# A minibinder for a gamma-glutamylcyclotransferase AIG2-like domain-containing protein

## The target surface

On this gamma-glutamylcyclotransferase AIG2-like domain-containing protein, the binder covers a largely acidic patch. A helical stretch presents a phenylalanine between two glutamates, and a nearby loop offers a proline, an aspartate and a lysine. All structures and binding outcomes described here are computed predictions, and none comes from an experiment.

Target sequence: MNRLFVYGTLRPNQENAHILEGIGGTWQKGYVNGVVHILDWGPDKGLPAIVLDQAAPKVEGYFFSTEKLTEHWSSLDEFEGMQYQRVKVQVELESGERTDAWIYEMKAA

Starting minibinder, 68 residues: MSEDERELEQLADMSPEEARALLRRVLRQVKAGRPYDPAIVKEMLRAARKRGGFDASEFAELIRLVEQ

The binder lays helix 3 across the patch, with Lys42, Arg46 and Lys50 facing target carboxylates and Glu43, Ala47 and Arg51 meeting the loop around target Pro43. From helix 1, Ala12 and Asp13 reach target Lys45. Each round mutates the binder and is judged against the template, the best design up to that point.

## Helix 3 and the acidic patch

Round 1 changes lysine 42 to tyrosine, alanine 47 to isoleucine and lysine 50 to histidine, and is predicted to be strongly deleterious. In the template, Lys42 forms a salt bridge with target Glu78, Ala47 rests on target Pro43, and Lys50 pairs with target Asp44 and Glu80. The variant has no reliable binding mode. Lost positive charge and added bulk are both plausible causes.

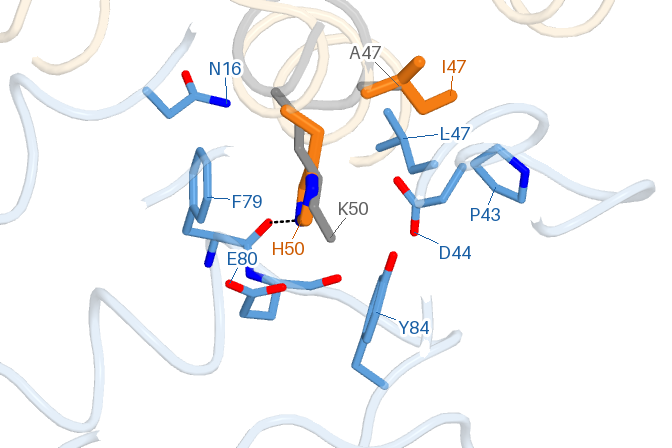
Lysine 50 to histidine and alanine 47 to isoleucine, with old side chains gray, new ones orange, and target residues including Pro43, Asp44 and Glu80 blue. These views use one predicted model apiece and draw its polar contacts as dashes; some don't hold up in repeat predictions, and the text doesn't count them.

In round 2, alanine 47 to glutamate is predicted to weaken binding greatly. The alanine's methyl group lies against the ring of target Pro43, whereas the variant cannot be placed with confidence. A larger, charged side chain probably suits this nonpolar contact poorly, especially near target Asp44.

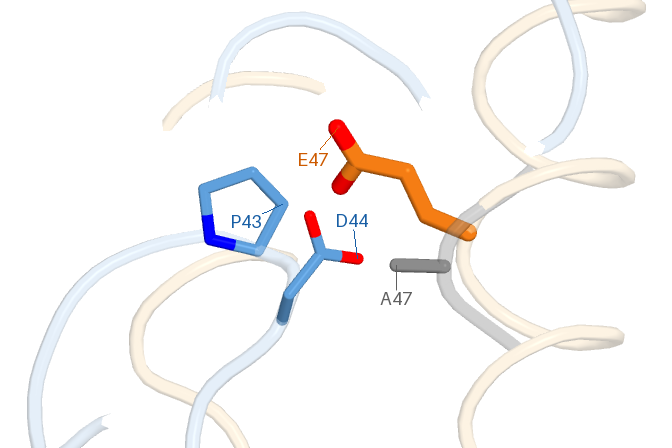
Alanine 47 to glutamate, beside target Pro43 and Asp44.

Round 3, arginine 51 to lysine, is predicted to be beneficial. The arginine donates hydrogen bonds to the target backbone at Pro43 and Lys45, while the lysine only grazes target Glu15. Helix 1 gains packing, with Ala12 against target Pro43 and Asp13 against target Lys45, so releasing the loop may let that helix settle more closely. This variant becomes the template.

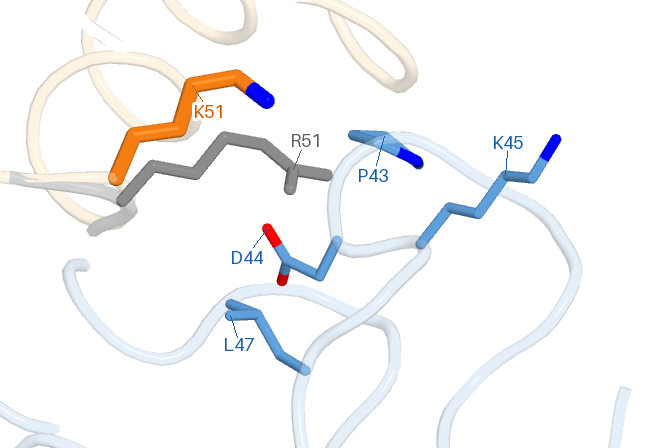
Arginine 51 to lysine, with target Pro43, Asp44, Lys45 and Leu47.

Lysine 50 to leucine, in round 4, is predicted to be severely damaging. Besides its salt bridges to target Asp44 and Glu80, Lys50 lies against target Leu47, Phe79 and Glu80, hydrogen-bonds to the Glu80 backbone, and bonds through its own backbone to target Asn16. The variant yields no dependable complex, which suggests that a hydrocarbon side chain cannot stand in for one with a charged tip.

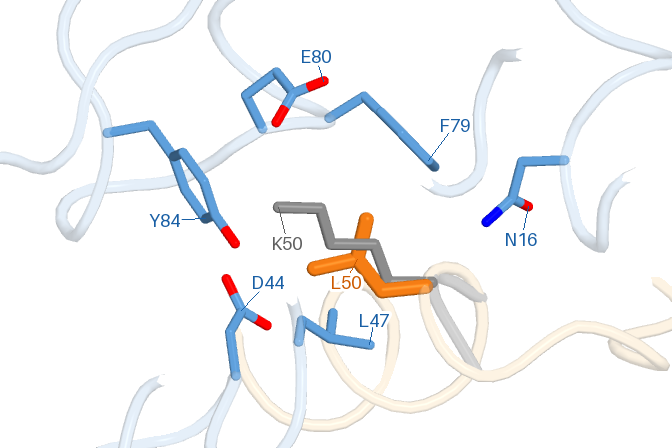
Lysine 50 to leucine, overlaid on the earlier design's pose, among target residues including Asp44, Phe79 and Glu80.

## The scaffold and the central contacts

Round 5 changes alanine 21 to valine and is predicted to be neutral. Neither residue makes lasting contact with the target from this site in helix 2, consistent with the lack of effect. The template keeps alanine.

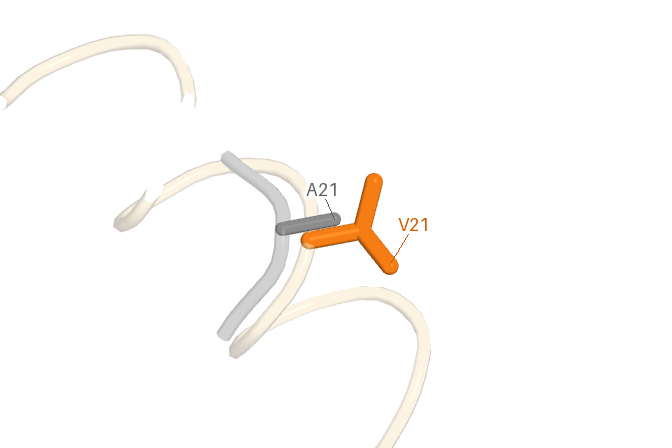
Alanine 21 to valine, with no target residue near enough to draw.

Round 6 combines tyrosine 36 to proline, aspartate 55 to serine and alanine 56 to aspartate, a set predicted to be highly deleterious. Loop positions 36 and 55 have no stable target contact before or after, but Asp56, in helix 4, gains a hydrogen bond to target His18. Binder Lys51 engages the target loop from Pro43 to Lys45, and Asp13 loses its packing against target Lys45. The binder may have shifted, although no single mutation can be blamed.

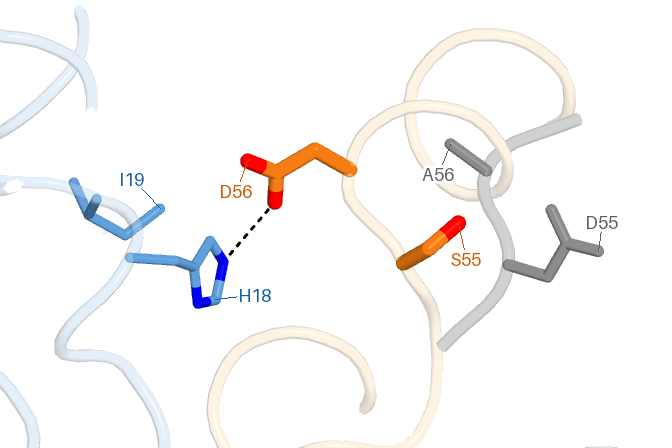
Alanine 56 to aspartate and aspartate 55 to serine near target His18 and Ile19, with the old binder overlaid on the new pose.

In round 7, lysine 42 to arginine, arginine 46 to asparagine and lysine 50 to phenylalanine are predicted to weaken binding sharply. The template's Arg46 forms a salt bridge with target Asp44, hydrogen-bonds to the target backbone at Phe79 and Glu80, and lies over target Phe79 and Gly81. No convincing pose emerges for the variant, plausibly because both positive partners of Asp44 are gone.

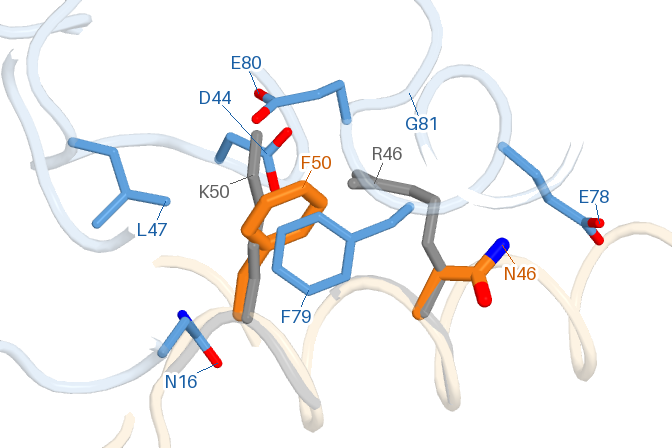
Lysine 50 to phenylalanine and arginine 46 to asparagine, overlaid on the earlier design's pose, near target Asp44, Phe79 and Glu80.

Round 8 takes lysine 42 to serine, arginine 46 to lysine and arginine 49 to alanine, and is predicted to be very damaging. These helix 3 residues cover the target from Glu78 to Gly81, with Arg49 leaning on target Phe79. The variant's placement is uncertain. Serine lacks the charge, lysine has fewer hydrogen-bond donors and alanine offers less surface, so each could contribute.

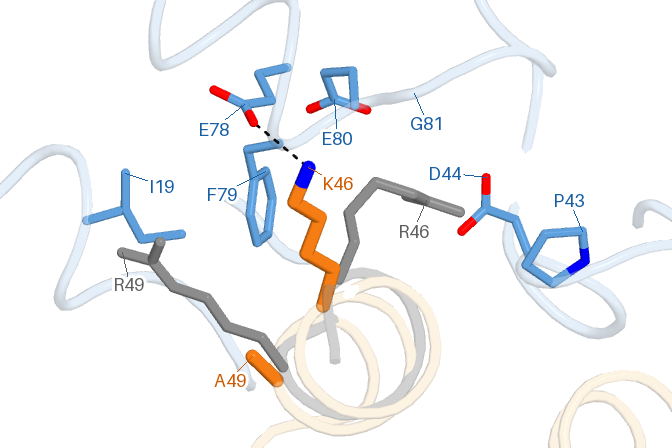
Arginine 46 to lysine and arginine 49 to alanine, with target residues including Asp44, Glu78 and Phe79.

## Helices 1 and 3 around the target's proline loop

Alanine 12 to isoleucine, in round 9, is predicted to be strongly deleterious. The alanine touches target Pro43, and the isoleucine touches both Pro43 and Lys45. However, binder Asp13 loses its packing against Lys45, and binder Ala47 leaves Pro43. The branched side chain may act as a wedge that holds its neighbours off the loop.

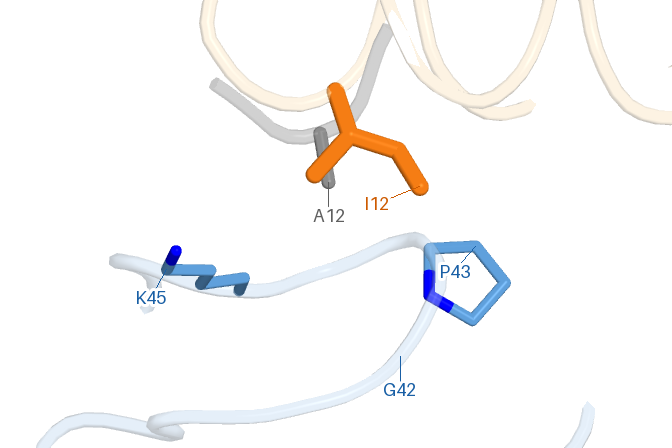
Alanine 12 to isoleucine, beside target Gly42, Pro43 and Lys45.

Round 10 brings lysine 42 to arginine, lysine 50 to methionine and glycine 52 to tyrosine, together predicted to weaken binding greatly. Gly52, in the loop after helix 3, only brushes target Glu15 in the template, and the variant has no trustworthy pose. Methionine resembles lysine in shape but cannot form salt bridges with target Asp44 and Glu80, a likely cost that the other mutations may compound.

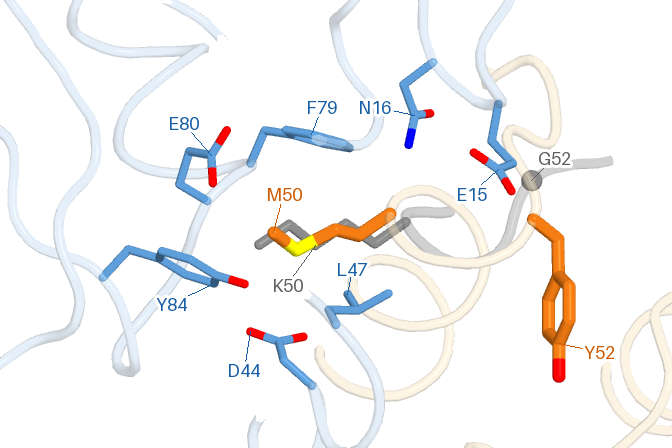
Lysine 50 to methionine and glycine 52 to tyrosine, near target Glu15, Asn16, Asp44 and Glu80.

In round 11, aspartate 13 to glutamate, arginine 49 to lysine and lysine 51 to alanine are predicted to be severely damaging. Glu13 keeps the salt bridge and packing with target Lys45, Lys49 still meets target Phe79, and Ala51 gives up only a faint contact with target Glu15. These small differences do not explain so large a loss.

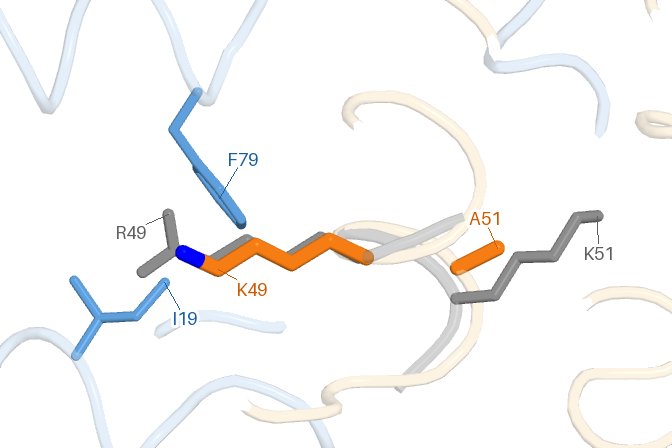
Arginine 49 to lysine and lysine 51 to alanine, with target Ile19 and Phe79.

Round 12 changes alanine 12 to leucine, glutamate 43 to leucine and arginine 49 to lysine, and is predicted to be highly deleterious. In the template, Ala12 and Glu43 both sit against target Pro43, and Arg49 against target Phe79. The variant's contacts cannot be assigned reliably. Crowding at position 12 would fit round 9, but that effect is not isolated here.

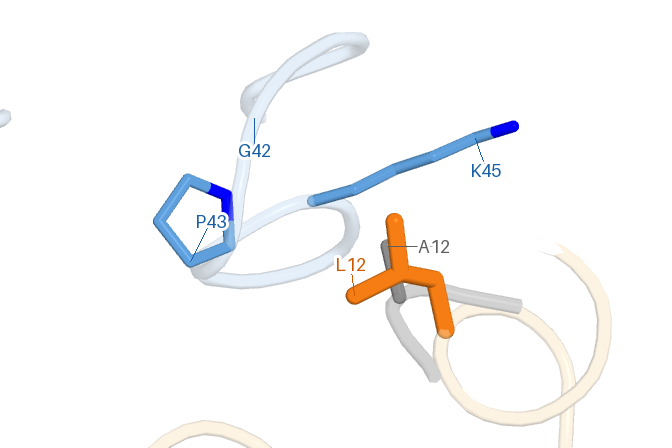
Alanine 12 to leucine, next to target Gly42, Pro43 and Lys45.

Aspartate 13 to serine, arginine 24 to leucine and lysine 51 to methionine make up round 13, which is predicted to weaken binding markedly. No well-defined complex results. In the template, Arg24 in helix 2 has no persistent target contact and Lys51 has very little, so losing the salt bridge from Asp13 to target Lys45 is the most direct explanation, though unproven.

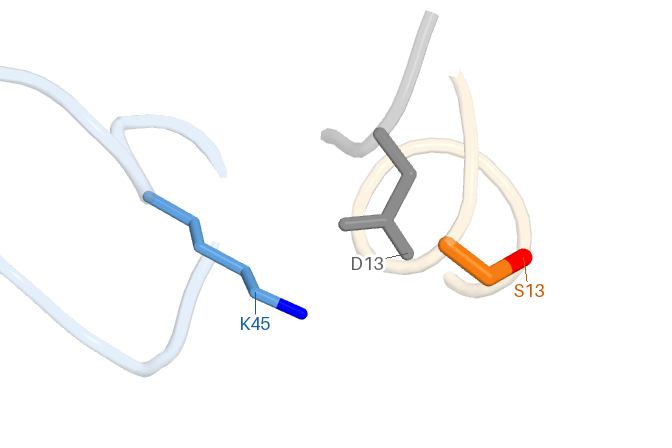
Aspartate 13 to serine, overlaid on the earlier design's pose, with target Lys45.

Round 14, with glutamate 43 to aspartate, lysine 50 to glutamine and glycine 52 to tyrosine, is predicted to be very damaging. The mutations shorten the side chain on target Pro43, remove the charge facing target Asp44 and Glu80, and replace a flexible glycine near target Glu15. Any of these could account for the lack of a credible pose.

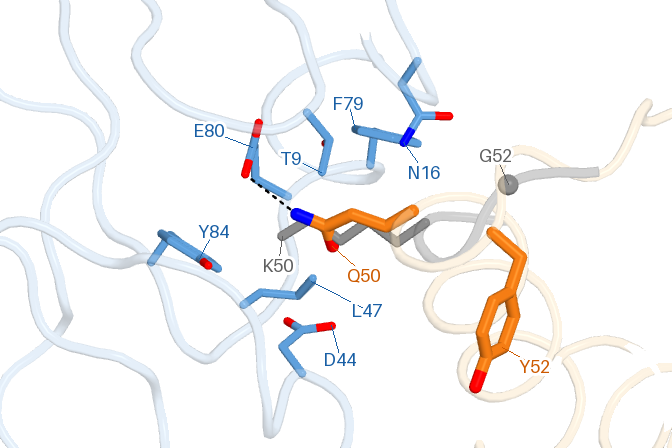
Lysine 50 to glutamine and glycine 52 to tyrosine, among target residues including Asn16, Asp44 and Glu80.

In round 15, glutamate 43 to glutamine is predicted to be strongly deleterious. The glutamate rests on target Pro43, but the glutamine holds no steady contact. Binder Ala47 also comes off Pro43, and Asp13 loses its packing against target Lys45. Since the two side chains are close in size, the charge seems to matter, although Glu43 has no salt bridge to the target that would show why.

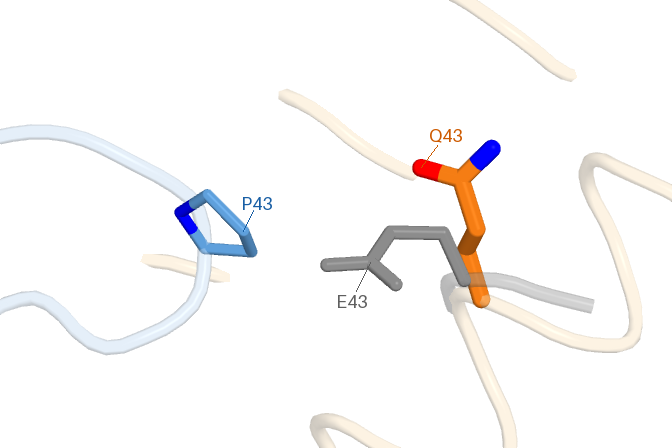
Glutamate 43 to glutamine, beside target Pro43.

## Helix 3 and the periphery

Round 16 changes isoleucine 40 to proline and is predicted to weaken binding greatly. Neither residue steadily touches the target, yet Ala12 leaves target Pro43, Asp13 loses both its packing and its salt bridge with target Lys45, and binder Lys51 moves onto that loop. Proline lacks a backbone hydrogen-bond donor and may distort helix 3 or its fit against the rest of the binder.

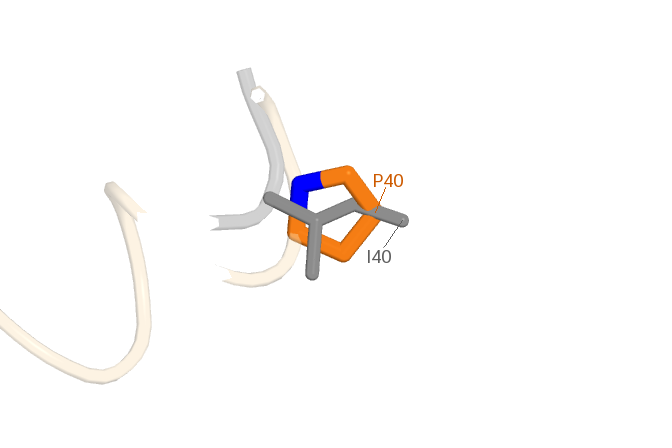
Isoleucine 40 to proline, with no target residue within drawing range.

In round 17, methionine 1 to arginine, glutamate 7 to asparagine and alanine 56 to aspartate are predicted to be advantageous. They lie at the amino terminus, in helix 1 and in helix 4, all without stable target contact before or after. Binder Ala12 loses its contact with target Pro43, and nothing at the interface explains the gain. A more positive net charge might suit the acidic target, but no one mutation can be credited. All three join Lys51 in the template.

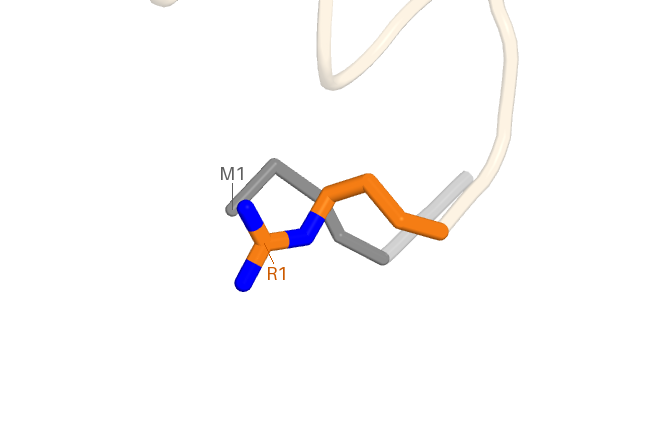
Methionine 1 to arginine, with no target residue close enough to show.

Round 18 applies isoleucine 40 to proline to the new template, where it is predicted to be severely damaging. Position 40 still has no lasting target contact. Binder Lys42 loses its salt bridge to target Glu78, Asp13 loses packing against target Lys45, and Glu43 approaches the like charge of target Asp44, while Lys51 engages target Pro43 and Asp44. As in round 16, an indirect disturbance of helix 3 seems likely.

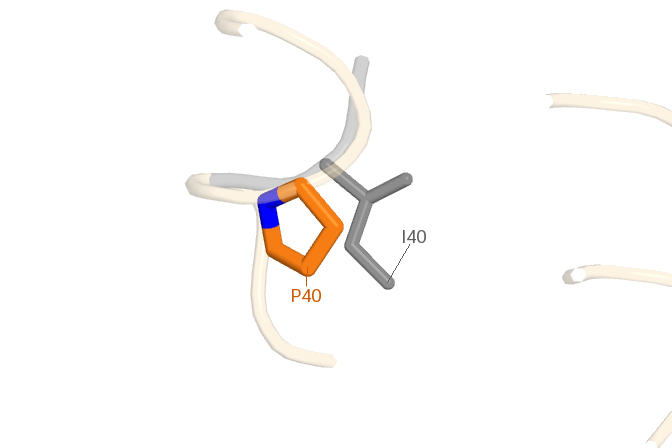
Isoleucine 40 to proline, too far from the target for any of its residues to appear.

Lysine 50 to arginine, in round 19, is predicted to be highly deleterious. The arginine keeps the lysine's contacts, including the salt bridges to target Asp44 and Glu80, and adds packing against target Tyr84. The contacts therefore do not account for the result. The broad guanidinium group may simply fit less well than lysine's compact tip.

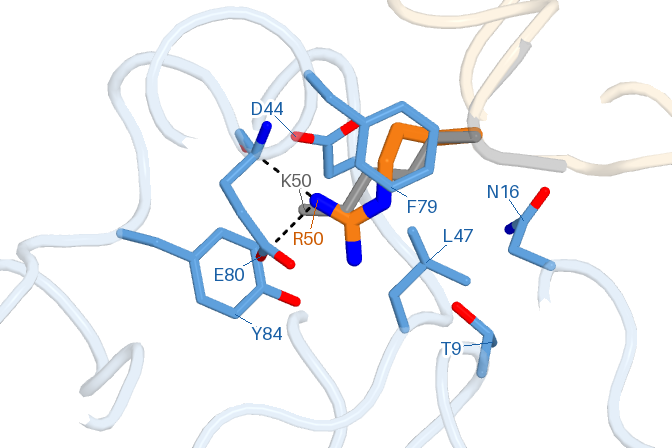
Lysine 50 to arginine, with target residues including Asp44, Phe79, Glu80 and Tyr84.

## The whole interface

The best design is the template from round 17, carrying methionine 1 to arginine, glutamate 7 to asparagine, arginine 51 to lysine and alanine 56 to aspartate. Together these are predicted to strengthen binding greatly over the start, and the interface is modelled with confidence.

Final sequence: RSEDERNLEQLADMSPEEARALLRRVLRQVKAGRPYDPAIVKEMLRAARKKGGFDDSEFAELIRLVEQ

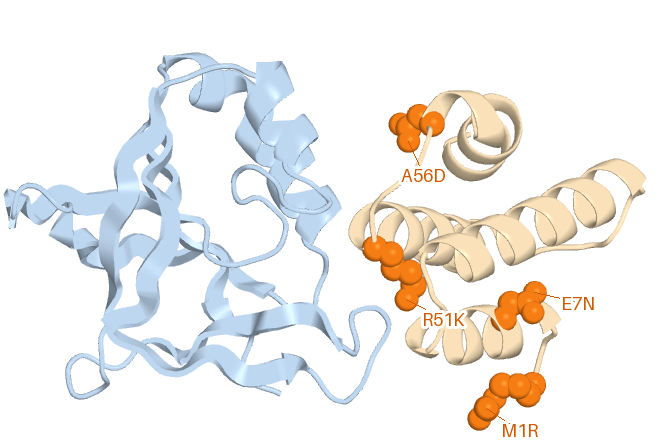
The final complex, with the target pale blue, the binder pale orange and side chains that differ from the start as orange spheres.

The predictions favor a helix that presents positive side chains to the target's acidic patch: Lys42 for target Glu78, Arg46 for target Asp44 and the backbone of Phe79 and Glu80, and Lys50 for target Asp44 and Glu80. The case is clearest for lysine at 50, where neither leucine nor arginine substitutes. Positions 42 and 46, like Arg49 against target Phe79, are changed only in combinations, so their individual needs are less certain.

Around target Pro43 and Lys45, the predictions favor small alanines at binder positions 12 and 47, glutamate at 43, lysine over arginine at 51 and, more tentatively, aspartate at 13. They argue against bulk at 12, an acidic residue at 47, a neutral amide at 43 and proline at 40. They favor preserving this contact face while varying the periphery, and weighing any added contact against those it displaces.